The target was RelE, the toxin of an addiction module from Bacteroidota. The site lay where a strand near its N-terminus met neighbouring helices, forming a hydrophobic patch bordered by charged side chains.

Target sequence: MSYKIVSTHTFDRELKRLAKKHRSIKADLYELGEQLEENPTMGDEVIDHCYKIRMAISSKNKGKSGGARIITYVYVAQETVFLLSIYDKGEQEDISNHELKKLIESLDLDQ

The binder was a nanobody (VHH) with this starting sequence: EVQLVESGGGLVQPGRSLTLSCAASGFTFSDYSMTWYRQAPGKQRELVAFINDVRSKYADSVKGRFTISRDNAKNSIYLQMNSLRPEDTALYYCAASLVVFPYSAGAKYYWGQGTQVTVSS

The predicted pose of the binder on its target:
């Protein structure tokens, strides 16, 4: 089963900021994206159909605790994984359920 | 002003090759992902090939036949189209966006006017 990966405006903006700080993050994310196409439910489910994935940032220090977190939404009907948000764990606490629901609402899935 | 200008389209016989070019201006070219799209009459526009600073991606229908490349010094991308088939007939568009992945649900795209490719006997 192969899912399509679709980024969102919020994800793209956050990634652009992180890429200026972490030279490897785009390459790391592409490797994760290939895994996600074949295993769309990777990570820990945080609310229905939303997953939090932990990703090492290869240009950072050893240890994965300070890596990136990627928030996804899995839309089974269209075989699509939306990339909702990406953040550096060292810079940001977890994302709230309220924020997750707002990101999902912005997807306009009935189009 | 952002400009994307496609060239290199034409009429060719099946099995032949074409190279499309897209020259870009008005933005920092190396910051953008670049995409070739195509649209045949009566069909929806479809992604053909995508390139950013990490990798290239292709539609399944063109894998092994088409190759996208970019030259940041010339602010240009290219599409080498080999083993052309009648179903490759379409208006081919160059597009630019700040996205990292080929598909985005809200990105702003800049578009060229397109160059026609017609594959027929």
């Amino acid at each position: 089963m192969s899912y399509k990966i679709v980024s969102t405006h919020t994800f793209d903006r956050e990634l652009k900021r992180l890429a200026k700080k972490h030279r490897s993050i785009k390459a790391d994310l592409y490797e994760l994206g290939e895994q996600l196409e074949e295993n769309p439910t990777m990570g820990d489910e945080v609310i229905d159909h939303c997953y939090k994935i932990r990703m090492a940032i290869s240009s950072k220090n050893k240890g994965k605790s300070g890596g990136a977190r990627i928030i996804t939404y899995v839309y089974v009907a269209q075989e699509t994984v939306f990339l909702l948000s990406i953040y550096d764990k060292g810079e940001q606490e977890d994302i709230s359920n309220h924020e997750l629901k707002k990101l999902i609402e912005s997807l306009d899935l009935d189009q | 002003e952002v400009q994307l200008v496609e060239s290199g389209g034409g009429l060719v016989q099946p099995g032949r090759s074409l190279t499309l070019s897209c020259a870009a201006s008005g933005f920092t070219f190396s910051d953008y992902s670049m995409t070739w799209y195509r649209q045949a009459p009566g069909k929806q526009r479809e992604l053909v090939a995508f390139i950013n600073d990490v990798r290239s991606k292709y539609a399944d229908s063109v894998k092994g036949r088409f190759t996208i490349s970019r030259d940041n010094a010339k602010n240009s991308i290219y599409l080498q189209m080999n083993s052309l088939r009648p179903e490759d007939t379409a208006l081919y568009y160059c597009a630019a966006s700040l996205v990292v992945f080929p598909y985005s649900a809200g990105a702003k795209y800049y578009w060229g006017q397109g160059t026609q490719v017609t594959v027929s006997s």

All structures and outcomes came from computational prediction, and none was confirmed by experiment. Residues were numbered sequentially along each chain, not by an antibody scheme. Each step made substitutions in the parent, the best nanobody design up to that point.

At the start, the nanobody's CDR2 loop lay against the target helix carrying K26, Y30, E34 and E37. Its CDR3 loop reached from that helix to the target strand around V6 and S7.

## Step 1: Y103D

Y103D replaced a CDR3 tyrosine that rested against target K4 and V6 and shared a backbone hydrogen bond with target S7. The modelled interaction got weaker, and the parent was kept. The variant could not be placed on the target with confidence, so its contacts offered no explanation.

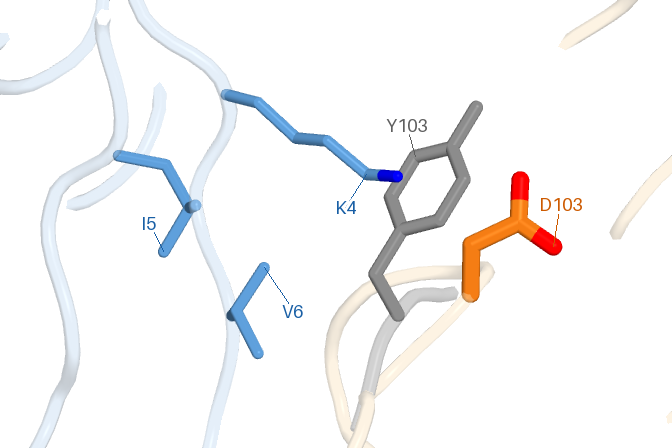
Y103D near target K4, I5 and V6, with the old side chain in gray, the new one in orange and target residues in blue. The close-ups each come from a single predicted structure, whose polar contacts are dashed; the discussion ignores those that don't recur across predictions.

## Step 2: Y103A

Y103A removed the same ring from its place against target K4 and V6. This weakened the modelled interaction, and the tyrosine stayed. Alanine kept the backbone bond to target S7, and binder S104 gained a hydrogen bond to that residue's backbone. The side-chain packing was gone, however, which probably accounted for the loss.

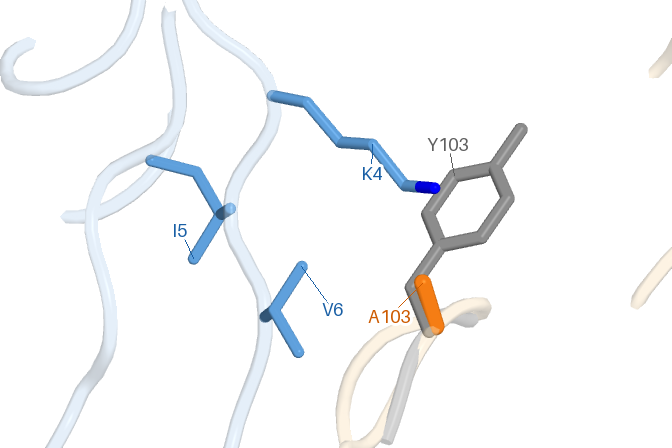
Y103A beside target K4, I5 and V6.

## Step 3: L98F

L98F enlarged a CDR3 leucine that only grazed target K16. The modelled interaction got stronger, and the variant became the parent. Phenylalanine lay against target K16 and A19, while binder V100 gained contact with target L29. The broader nonpolar surface apparently outweighed the loss of hydrogen bonds from binder N52 and V100 to target Y30.

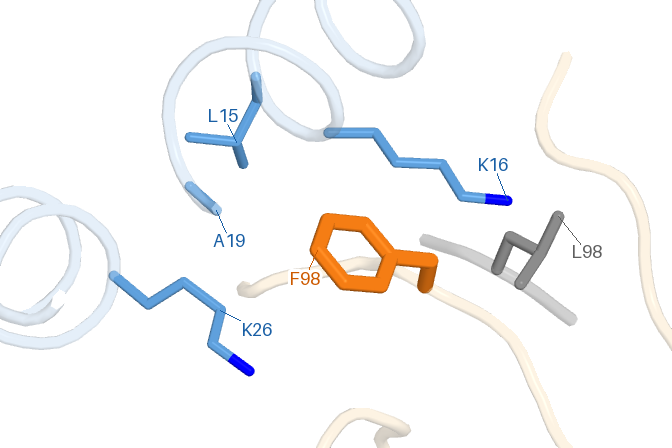
L98F among target L15, K16, A19 and K26.

## Step 4: G106S

G106S added a small polar side chain to a CDR3 glycine whose backbone was hydrogen-bonded to target H9. The result was a weaker modelled interaction, so the parent stood. Serine touched target H9 and bonded to its backbone, contacts that did not explain the decline.

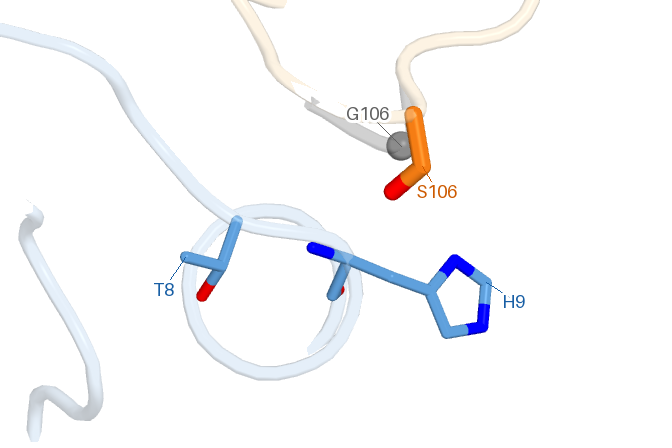
G106S next to target T8 and H9.

## Step 5: G106Y

G106Y put a large aromatic residue in place of the same glycine, the backbone partner of target H9. The modelled interaction again weakened, and the variant was dropped. Tyrosine leaned on target H9 without the hydrogen bond, suggesting that added bulk did not make up for the lost polar contact.

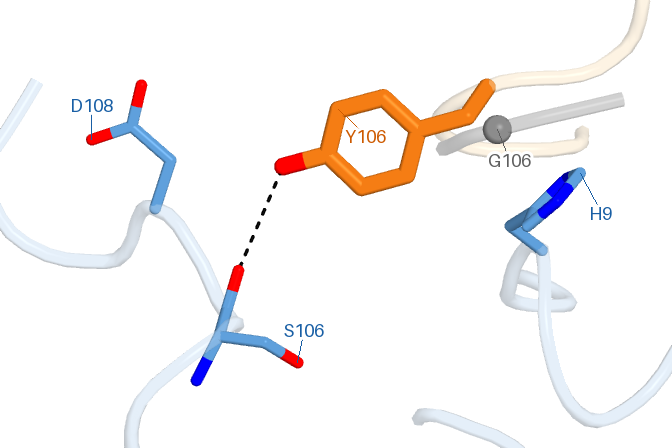
Binder substitution G106Y with the target's own H9, S106 and D108.

## Step 6: Y103Q

Y103Q exchanged the tyrosine lying over target K4 and V6 for a flexible polar residue. The modelled interaction was weaker than that of the parent, which was retained. Glutamine reached both residues and preserved the backbone bond to target S7. Since the partners were unchanged, the flat ring may simply have covered this strand better.

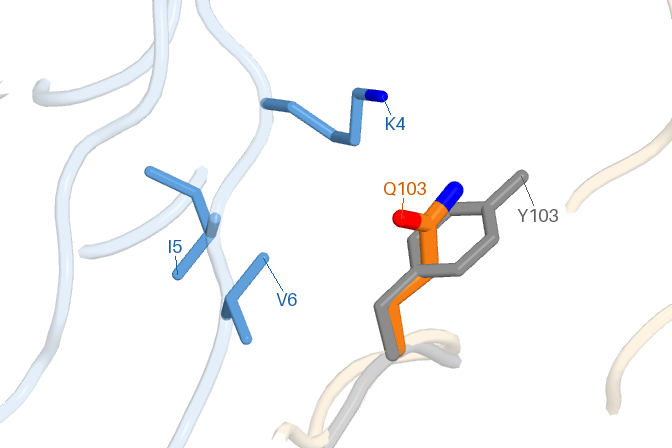
Y103Q alongside target K4, I5 and V6.

## Step 7: R55K/A105L

R55K/A105L altered both contacting loops. In CDR2, R55 lay against target Y30 and formed a salt bridge with target E34; in CDR3, A105 shared a backbone bond with target S7. The modelled interaction strengthened, and both substitutions were carried forward.

Lysine reproduced the arginine's contacts. Leucine kept the backbone bond and added packing against target V6, T8 and F82, while binder F98 gained contact with target K26. The extra hydrophobic coverage was a plausible cause, although neither substitution was tested alone.

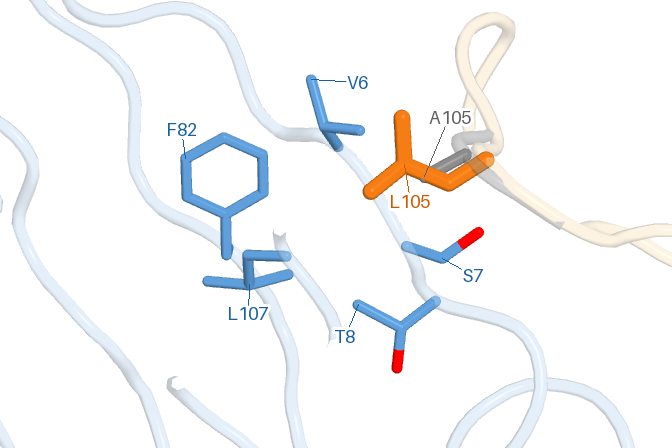
A105L with target V6, S7, T8, F82 and L107.

## Step 8: D31V/F101Y/L105K

Before D31V/F101Y/L105K, the backbone of D31 in CDR1 was bonded to target K26. In CDR3, F101 sat among target I5, L29, Y30, G33 and L83, and L105 covered target V6, T8 and F82. The modelled interaction became much weaker, and the set was discarded.

V31 scarcely reached target K26. Y101 formed a hydrogen bond with target E37 but left L29 and L83, and binder K105 retained only its backbone bond. Losing hydrophobic contact at both CDR3 positions probably mattered, though the individual effects could not be separated.

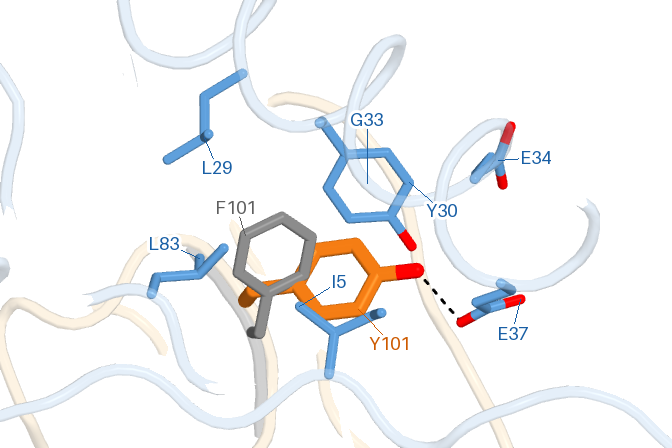
F101Y amid target I5, L29, Y30, G33, E34, E37 and L83.

## Step 9: G106S

G106S was repeated in the parent that now carried K55 and L105, where the glycine still bonded to target H9. It gave a weaker modelled interaction and was not kept. Serine met target H9 as before, but binder F98 lost contact with target A19 and K26, and binder L105 with target T8. The side chain may have shifted the rest of the loop.

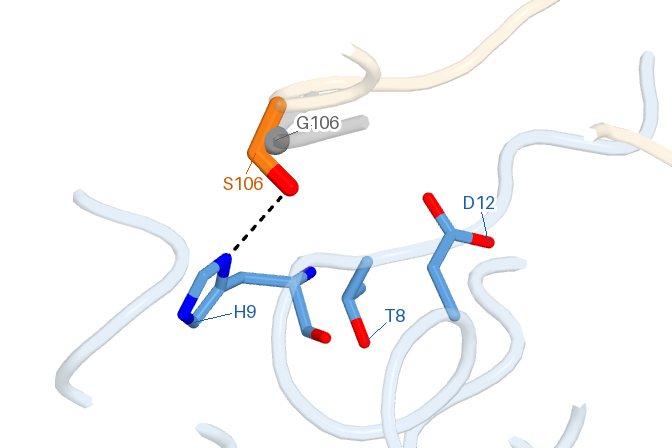
G106S near target T8, H9 and D12.

## Step 10: D31N/S104G

D31N/S104G changed the CDR1 aspartate whose backbone bonded to target K26 and the CDR3 serine that hydrogen-bonded to target S7 and D12. The modelled interaction weakened sharply, leaving the parent in place.

Asparagine preserved the backbone bond, whereas glycine only brushed target S7, and binder F98 lost target A19 and K26. Removing the serine hydroxyl and making the loop more flexible was the likelier cause, but a contribution from D31N could not be excluded.

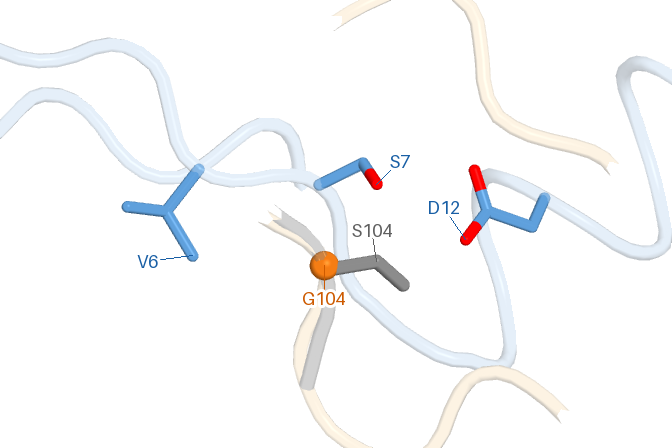
S104G beside target V6, S7 and D12.

## Step 11: V100M/G106S/A107R

V100M/G106S/A107R fell entirely within CDR3. V100 contacted target K26, L29 and Y30, G106 bonded to target H9, and A107 had marginal contact with target D12. The combination weakened the modelled interaction and was set aside.

Methionine additionally reached target L15, serine bonded to target D12, and arginine found no stable partner. Elsewhere, CDR2 gained contacts with target K26, while binder D31 lost its bond to that lysine and binder F98 lost target A19. These mixed changes pointed to no single cause.

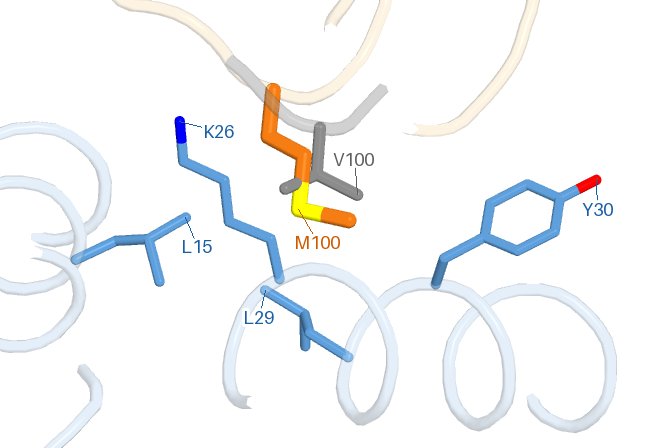
V100M among target L15, K26, L29 and Y30.

## Step 12: V99A

V99A shortened a CDR3 valine that made only glancing contact with target D12. The modelled interaction got weaker, so valine was retained. Alanine had no lasting target contact; binder V100 gained target L15, and binder F98 lost target K26. The valine may have acted indirectly, by supporting the loop's shape.

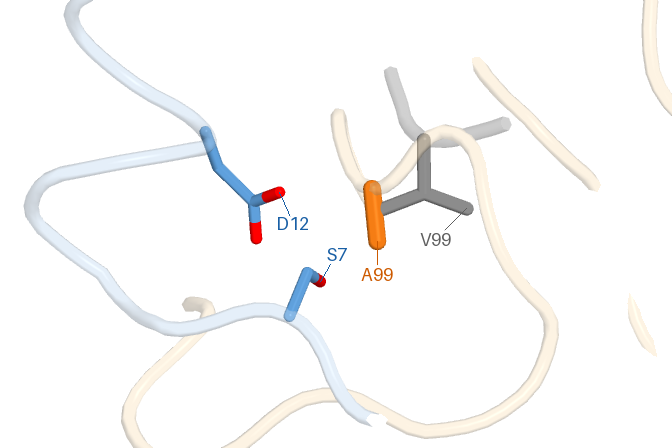
V99A with target S7 and D12.

## Step 13: V100D

V100D introduced a negative charge where the valine lay against target K26, L29 and Y30. A weaker modelled interaction followed, and the parent was unchanged.

Aspartate formed salt bridges with target K16 and K26, and CDR2 gained polar contacts. However, position 100 no longer packed against target L29 or Y30, and binder F98 lost target A19 and K26. The new charge pairs probably failed to repay the lost packing and the cost of stripping water from a carboxylate.

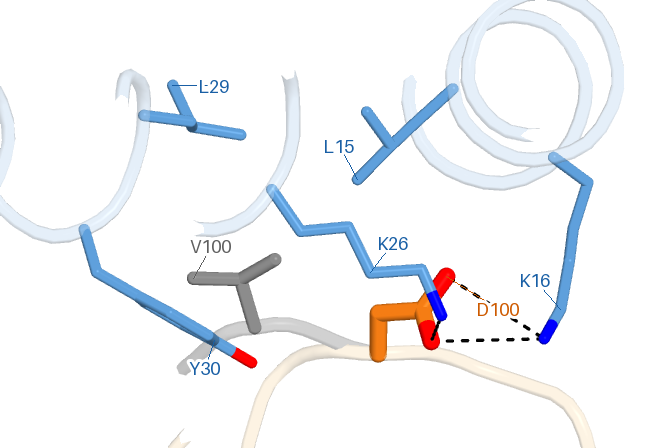
V100D amid target L15, K16, K26, L29 and Y30.

## Step 14: K57Y/G106S/K108P

K57Y/G106S/K108P replaced a CDR2 lysine salt-bridged to target E37, the glycine bonded to target H9, and a CDR3 lysine with no regular target partner. The modelled interaction grew stronger, and all three entered the parent.

Serine hydrogen-bonded to target H9 and D12, and binder Y109 came to rest against target K16. Neither Y57 nor P108 held a steady target contact. Because G106S alone had twice been unfavorable, the gain appeared to depend on its companions. Proline might have stiffened the loop in a shape that suited the serine, but no variant isolated this effect.

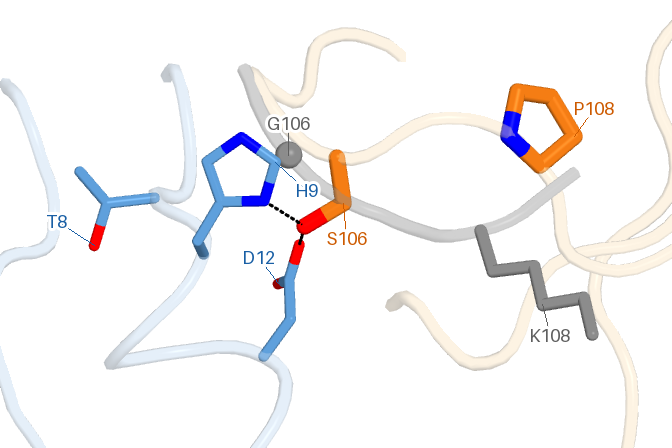
G106S/K108P with target T8, H9 and D12.

## Step 15: Y103E/S106G

Y103E/S106G changed the tyrosine over target K4 and V6 and reverted the serine bonded to target H9 and D12. The pair made the modelled interaction weaker and was not adopted. Glutamate kept target K4 and the backbone bond to S7 but lost V6, while glycine only skimmed target T8, H9 and D12. Either loss could have contributed.

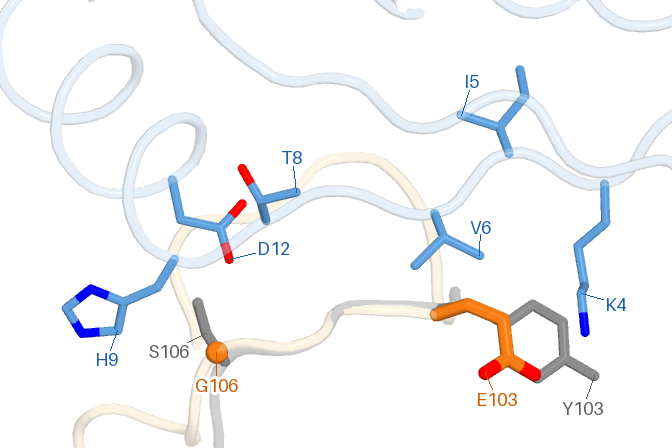
Y103E/S106G alongside target K4, I5, V6, T8, H9 and D12.

## Step 16: N52G/F101D/S106N

Before N52G/F101D/S106N, N52 in CDR2 lightly touched target Y30. F101 occupied the patch formed by target I5, L29, Y30, G33 and L83, and binder S106 bonded to target H9 and D12. The modelled interaction was far weaker, and the parent remained.

Glycine had no stable contact, and asparagine still engaged target H9 and D12. Aspartate kept only a faint contact with target I5. Replacing a ring with a short, charged group at this nonpolar patch was the most plausible cause, although it was not tested separately.

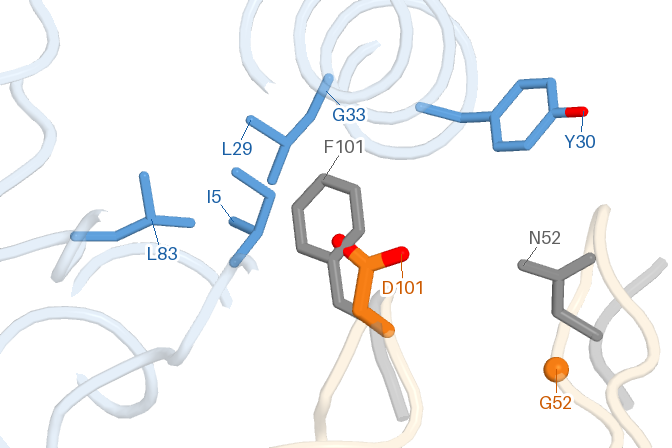
N52G/F101D near target I5, L29, Y30, G33 and L83.

## Step 17: Y109D

Y109D replaced the CDR3 tyrosine that rested against target K16. The modelled interaction got stronger, making this variant the parent. Aspartate had no persistent target partner, so direct contacts did not explain the gain. Longer-range attraction to target K16 and nearby basic residues was one possibility.

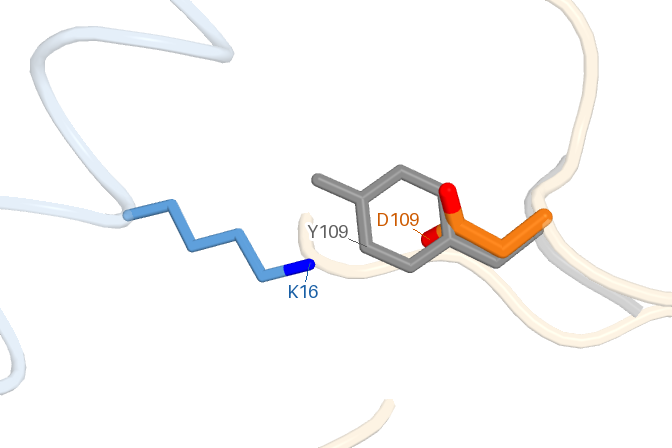
Y109D with target K16.

## Step 18: K55V/S104L/L105T

K55V/S104L/L105T altered K55, which now contacted only target Y30, and S104, which bonded to target S7 and D12. It also changed L105, which covered target V6 and T8 and made backbone bonds to target S7 and H9. The modelled interaction weakened greatly, and none was kept.

Valine still touched target Y30, but L104 and T105 made only slight contact with the target strand, and binder S106 lost its bond to target D12. The combination appeared to undo the hydrogen-bond network holding this part of CDR3.

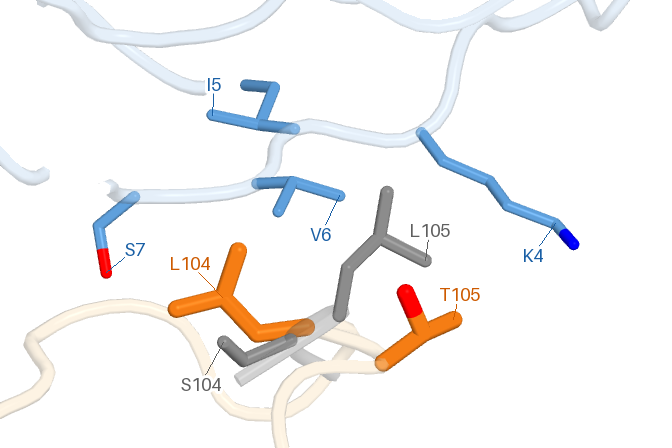
S104L/L105T near target K4, I5, V6 and S7, with the old binder superimposed on the new pose.

## Step 19: Y57K/F98D/Y103E

Before Y57K/F98D/Y103E, binder Y57 grazed target Y30 and E37, F98 lay against target K16, A19 and K26, and Y103 covered target K4 and V6. The modelled interaction came out weaker, and the parent was retained.

K57 restored the salt bridge to target E37, and E103 kept the tyrosine's partners. D98 traded the ring's packing for a salt bridge to target K26, and binder L105 lost its bond to target H9. Charge pairs seemed a poor exchange for aromatic surface, though the share of each substitution was unknown.

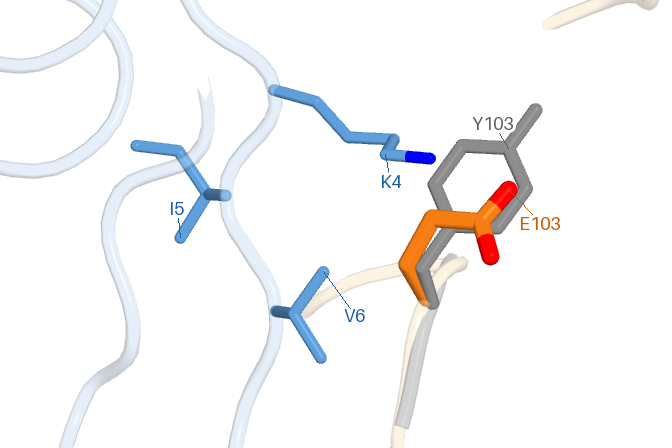
Y103E beside target K4, I5 and V6.

## The final design and what the predictions favored

The best design came from step 17 and carried R55K/K57Y/L98F/A105L/G106S/K108P/Y109D. Its modelled interaction was far stronger than that of the starting nanobody, and its interface was predicted with confidence.

Final sequence: EVQLVESGGGLVQPGRSLTLSCAASGFTFSDYSMTWYRQAPGKQRELVAFINDVKSYYADSVKGRFTISRDNAKNSIYLQMNSLRPEDTALYYCAASFVVFPYSLSAPDYWGQGTQVTVSS

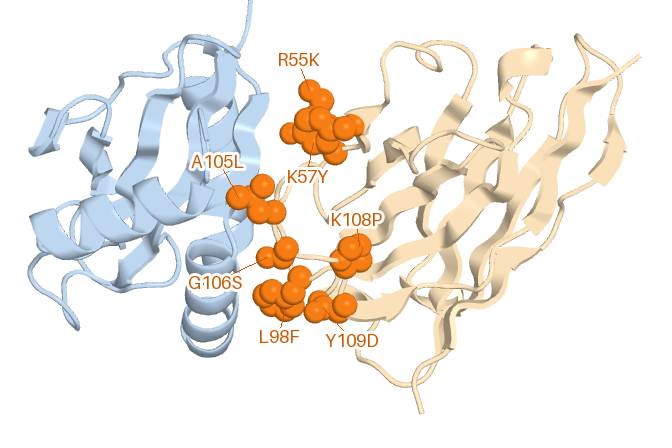
The whole final complex, with the target in pale blue, the binder in pale orange and side chains that differ from the start as orange spheres.

The predictions favored an interface carried mainly by CDR3, with support from binder D31 at target K26 and from binder V54 and K55 at target Y30. On the helical side, they favored an aromatic ring at binder position 98 against target K16, A19 and K26, and valines at positions 99 and 100. Phenylalanine at binder position 101 suited the hydrophobic patch around target I5, L29 and L83.

Along the strand, they favored backbone pairing with target S7, flanked by tyrosine at binder position 103 and leucine at 105, with a small hydrogen-bonding serine at 104 reaching target S7 and D12. Serine at binder position 106 was favored only once Y57 and P108 accompanied it, and aspartate was preferred to tyrosine at 109 despite lacking a steady contact.

The changes to avoid, by these predictions, were shrinking binder V99 or Y103, placing tyrosine at 106, and disturbing the hydrogen bonds around binder S104. Above all, every variant that put a charged residue at binder position 98, 100, 101, 103 or 105 had a weaker modelled interaction, even when new salt bridges formed.